Q: Which surface of the target does this nanobody cover?

A: It covers a patch of strands and adjoining loops on a domain of human collagen XXI (UniProt Q96P44). Every structure and binding outcome here is a prediction from a modelled interface, not a measurement.

Q: The target sequence is: GFDILLGLDVNKKVKKRIQLSPKKIKGYEVTSKVDLSELTSNVFPEGLPPSYVFVSTQRFKVKKIWDLWRILTIDGRPQIAVTLNGVDKILLFTTTSVINGSQVVTFANPQVKTLFDEGWHQIRLLVTEQDVTLYIDDQQIENKPLHPVLGILINGQTQIGKYSGKEETVQFDVQKLRIYCDP

The starting nanobody, numbered sequentially rather than by an antibody scheme, is: EVQLVESGGGVVQPGGSLRLSCAASGFTFSRAGLYWYRQAAGIERELIAAIFSGGQTVYVDSVKGRFTISRDNSENTMYLQMNSLRAEDTGLYYCARHEYKYVPFSHETYDVWGQGTLVTVSS

The two are predicted to dock like this:
């Protein structure tokens, strides 16, 4: 698997650590003054395969719409994004599409609202060529179809913890942010 | 009201240098990514460089090594230093800001453009 936190140098950029328990690995307290961005060519030099698994563990108090993880084109448009909409308490997944260049899948199942209770939660997105499946805290929540995808362009930025459509950093806590490519 | 105002264009000989400025207002400058575009006569506007809020920069191949994008957050100003200018660099230079918002099944983009500053590279 690939560690997005390591790829964006979170261990160097974020000074504050959070001890989760006496025996658990510490998390990172991300403040609004930190910029968690890197050129996609440095993070994913070969791009991403059409099938992969995204896993994150985070807590946050943000009530606005923000991108937990995103891969942007050179001119700042989303190609891939995992978005937490604090206004409606839903999760959005953005990926590429042959039809209109991009597609956005909405996960609005009532169980998704638990992500917004200010506690630690694991998000897992299993992305295949045909669909995407959301798991929260090891429970399957919902499966949704995908239109055929395109590869990503790597000439823009990969970022974590940004308000949607903007470059302002969201204050949140994170323990894990990983990509697993399907063998 | 979000505004972007370019300045610093002019006439310069091949091999010369020019520095463009983009003064910004109406938004939190230090937290925005900013872009330079150019448009030659009869051609669509093309992105040439970007500078992000963290200071990272991206250039297209045709200007890499010759142009340097920079920002001064205390003056709310972005710059484009253009060296080793060529005739094909002639055009109208724009600064831009891009945002997006989610809508059902997609996203919408919101772009703000300056009025442009003319650069002419001729003997």

Call the best design so far the parent sequence. In CDR1, R31 rests against target E168. How does the R31H candidate compare?

A: Its predicted affinity falls short of the parent's. Histidine only grazes target E167 and E168, and probably suits this acidic loop less because it is shorter and mostly neutral.

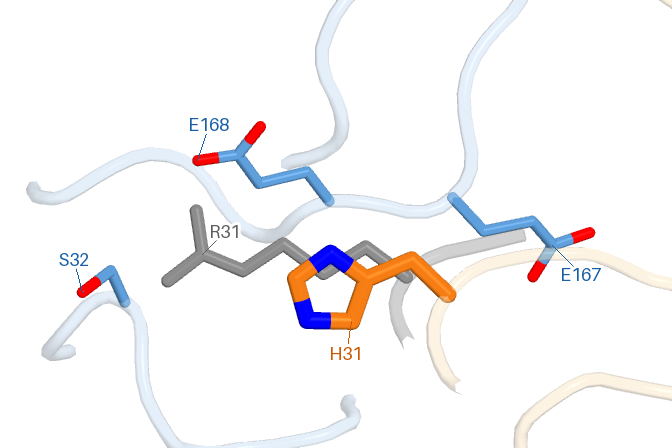
R31H near target E167 and E168, with the old side chain gray, the new one orange and target residues blue. Throughout, dashed lines are the polar contacts of just the one model drawn; the text goes by what most predictions agree on, which may be fewer bonds.

Q: In CDR3, T109 touches and hydrogen-bonds to target R77. Is T109Y good or bad for binding?

A: Neither, by prediction, so T109 stays. Tyrosine keeps the contact without the hydrogen bond, and changes elsewhere are mixed, so gains and losses may cancel.

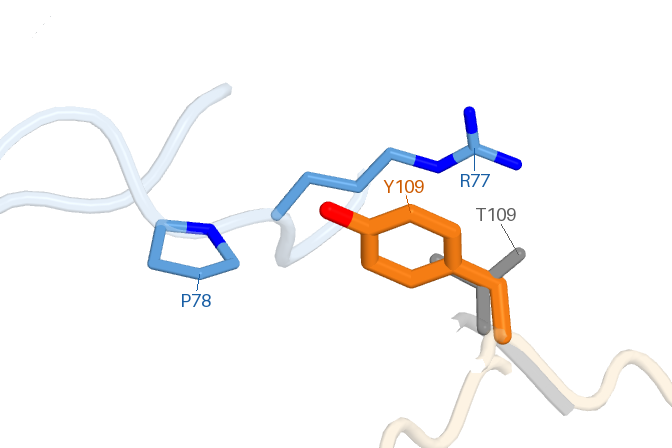
T109Y beside target R77 and P78.

Q: H107 in CDR3 lies against target P78. How does predicted affinity change with H107Y?

A: It rises sharply, and this candidate becomes the parent sequence. Tyrosine contacts both R77 and P78, suggesting that its larger ring covers the arginine and proline more fully.

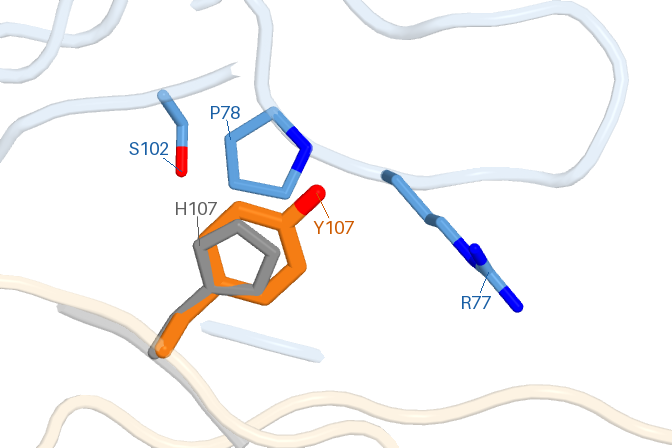
H107Y with target R77, P78 and S102.

Q: In CDR1, R31 contacts target E168, while G33 hardly reaches E167. How do you rate R31S with G33S?

A: The pair is predicted to outperform the parent, and both mutations carry forward. S31 still contacts E168, and S33 hydrogen-bonds to E167. That hydroxyl-to-carboxylate bond may help, though neither mutation is isolated.

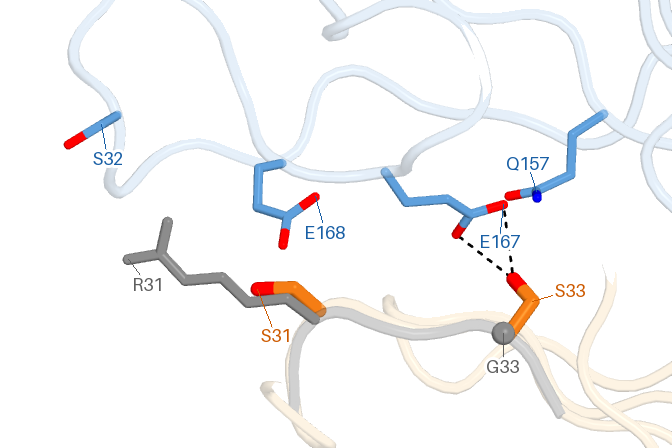
R31S and G33S near target Q157, E167 and E168.

Q: G54 in CDR2 now just brushes target D35, and Y107 covers R77 and P78. How does G54Y with Y107W compare?

A: It falls far short in predicted affinity. Y54 contacts target D35, S37, E38, L39 and Q157, while W107 keeps P78 but trades R77 for A81 and T94. Binder S33 and S53 lose their hydrogen bonds to E167, and binder E99 loses its salt bridge to K166. The added bulk may shift the nanobody.

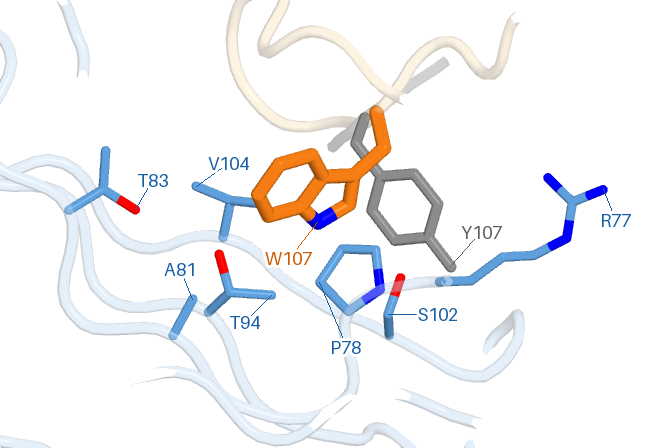
Y107W among target R77, P78, A81 and T94.

Q: Is G54V alone, at that same glancing contact with target D35, good or bad?

A: Bad for predicted binding. Valine meets target S37, but the S53 bond to target E167 and the E99 bridge to target K166 disappear again. A branched side chain may fit this loop poorly.

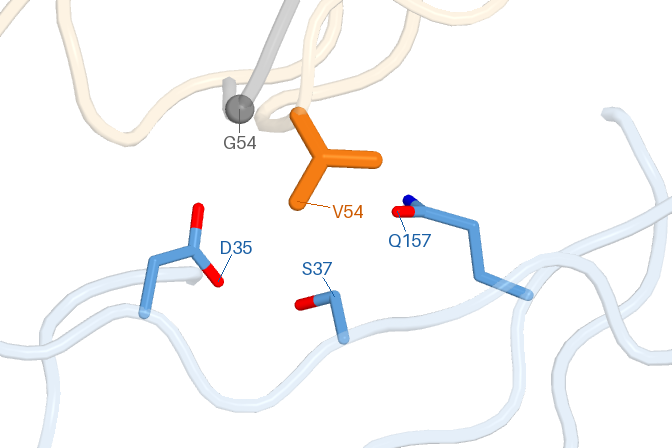
G54V near target D35, S37 and Q157.

Q: S31 touches target E168, and D111 in CDR3 forms a salt bridge with target R77. What follows from S31Y with D111E?

A: Predicted affinity falls. Y31 still touches E168, but E111 has no stable target contact, and binder E99 loses its bridge. Glutamate may be too long to pair well with R77, although either mutation could be responsible.

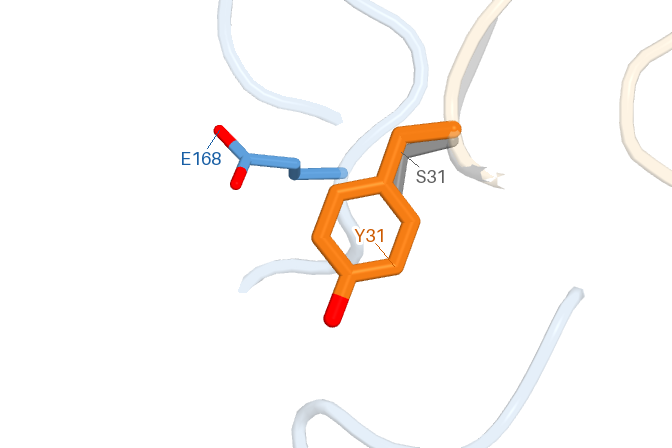
S31Y beside target E168.

Q: A32 in CDR1 scarcely meets target E167, and G54 skims D35. How do you rate A32Y with G54A?

A: This candidate is expected to outperform the parent and replaces it. Y32 lies along target K166, E167 and E168 and hydrogen-bonds to E168, while A54 still only skims D35. Binder S33 also gains a bond to target Q157. The contacts point to the tyrosine, but the two effects cannot be separated.

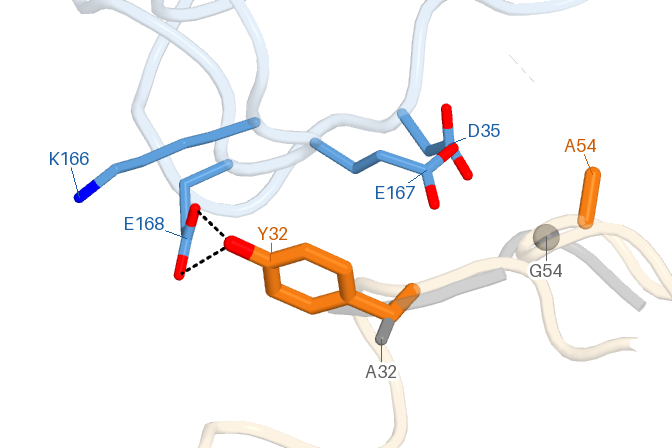
A32Y and G54A with target D35, K166, E167 and E168.

Q: F52 in CDR2 sits against target L39, G156 and Q157, and Y107 against R77 and P78. How does F52T with Y107L compare?

A: Its predicted affinity is far below the parent's. T52 retains only Q157, L107 retains only P78, and binder Y32 loses its hold on E167 and E168. The smaller side chains probably cannot span what the rings cover.

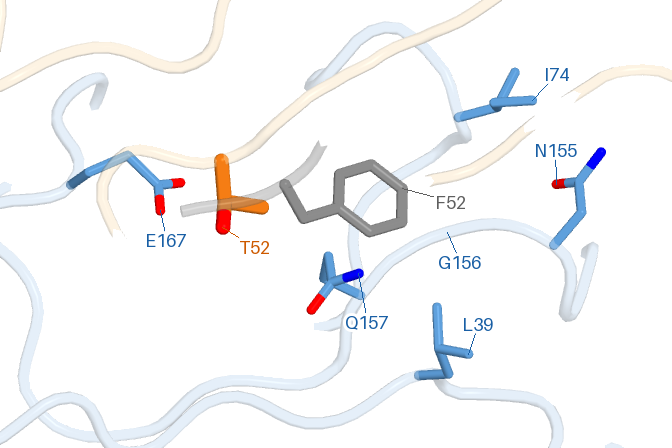
F52T near target L39, G156 and Q157.

Q: Starting from those same ring contacts, with A54 just reaching target D35, are F52N, A54K and Y107N together good or bad?

A: Very bad, by prediction. The candidate has no reliable modelled placement, so its contacts cannot explain the result. Replacing two aromatic rings with small polar groups plausibly contributes.

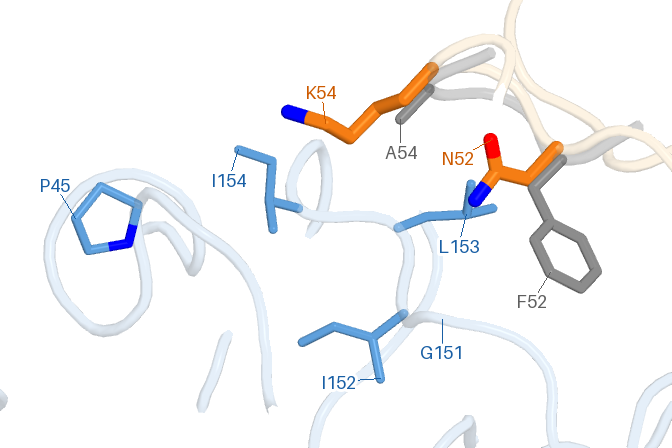
F52N and A54K, with the old binder laid onto the new pose near target P45, I152, L153 and I154.

Q: F52 contacts target L39, G156 and Q157. Nearby Q56 hydrogen-bonds to target E38 and touches L39, while H98 in CDR3 meets target D75 and R77. Describe the effect of F52Y, Q56H and H98K.

A: Predicted affinity rises, and all three enter the parent sequence. Y52 keeps the ring contacts and adds a hydrogen bond to the target's I74 backbone. H56 preserves the glutamine's contacts. K98 forms a salt bridge with D75 and bonds to its backbone, though it approaches the similarly charged R77. These new bonds may outweigh that repulsion and the hydrogen bonds lost elsewhere, but no single mutation can take the credit.

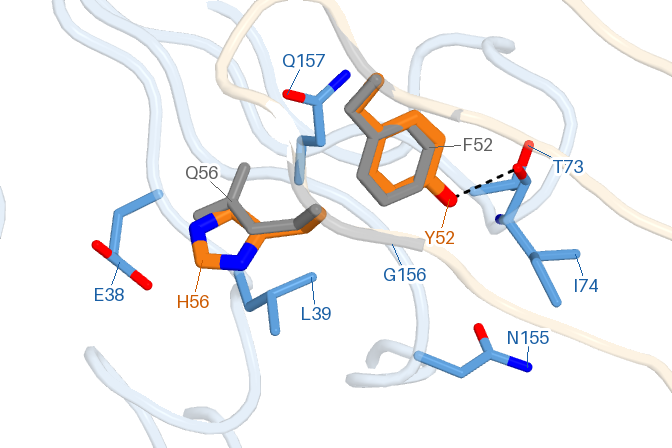
F52Y and Q56H with target E38, L39, I74 and Q157.

Q: In CDR3, Y100 touches target P78 and G165, pairing backbones with G165, and F105 pairs backbones with target V104. How do you rate Y100M with F105I?

A: It is predicted to underperform the parent. M100 keeps those contacts, but I105 loses the backbone bond and only brushes V104. Binder Y102 also loses contact with target T83 and L92, so the loop may sit less snugly on the strands.

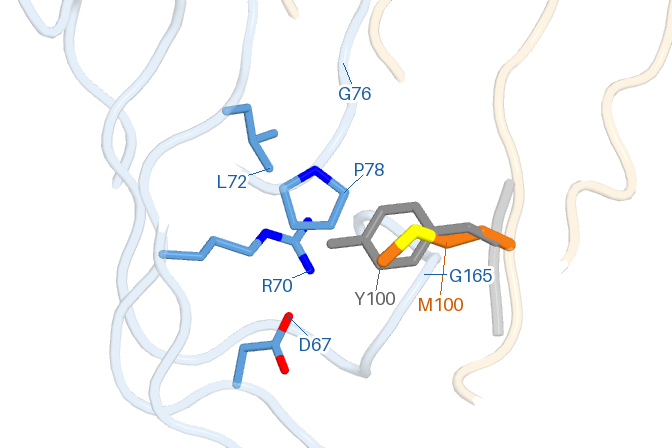
Y100M among target D67, R70, P78 and G165.

Q: Also in CDR3, E99 forms a salt bridge with target K166, and Y102 rests on target T83, L92, V104 and S164. How does E99Y with Y102T compare?

A: It falls short in predicted affinity. Y99 touches G165 and K166 but cannot form the bridge. T102 keeps T83 and L92 and bonds to S164, yet loses V104. Binder K98 also loses its bridge to D75, so weaker charge pairing is a plausible cause.

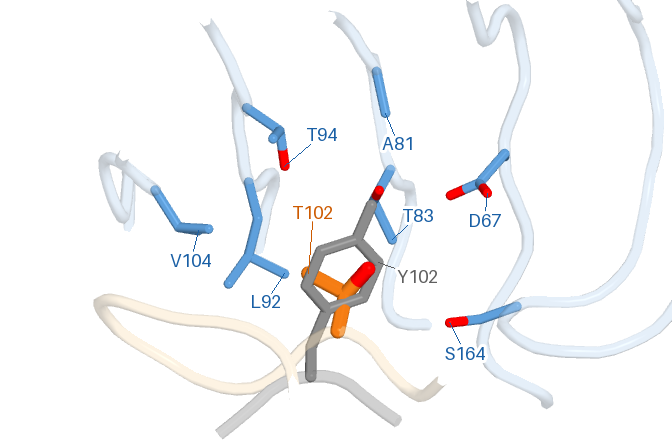
Y102T near target T83, L92, V104 and S164.

Q: With Y102 on that same patch and Y107 on target R77 and P78, is Y102N with Y107W good or bad?

A: Bad for predicted binding, so the parent stays. N102 hydrogen-bonds to T83 and S164 and touches L92, but loses V104. W107 keeps R77 and P78 and bonds to target S102. The added bonds apparently do not make up for reduced packing and the loss of binder K98's bridge to D75.

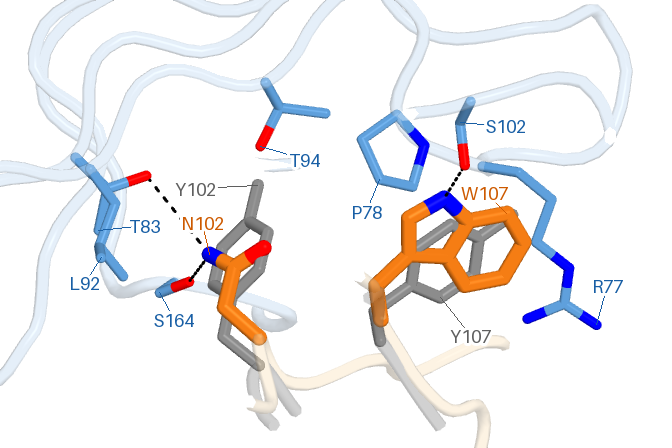
Y102N and Y107W with target R77, P78, T83, L92, S102 and S164.

Q: Which candidate ranks best overall?

A: The one carrying R31S, A32Y, G33S, F52Y, G54A, Q56H, H98K and H107Y. Its interface is confidently modelled, and it is predicted to bind far better than the start.

Its sequence is: EVQLVESGGGVVQPGGSLRLSCAASGFTFSSYSLYWYRQAAGIERELIAAIYSAGHTVYVDSVKGRFTISRDNSENTMYLQMNSLRAEDTGLYYCARKEYKYVPFSYETYDVWGQGTLVTVSS

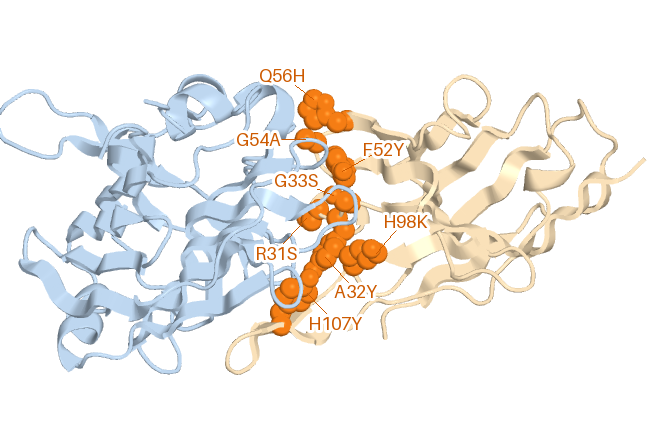
The whole final complex, with the target pale blue, the binder pale orange and side chains that differ from the start as orange spheres.

Q: What does this target want from a binder?

A: The predictions most clearly favor tyrosine at binder position 107, against target R77 and P78. Combined mutations also support tyrosines at 32, along target K166 to E168; at 52, by L39 and I74; and at 102, over L92 and V104.

Around those rings, they favor a small hydrogen-bond donor at 33, backbone pairing at 100 and 105, and complementary charges: binder K98, E99 and D111 opposite target D75, K166 and R77, respectively.

They disfavor histidine at 31, side chains larger than alanine at 54, and combinations that remove the rings or break the salt bridges. Extra contacts at one position are worth little if established ones are lost elsewhere.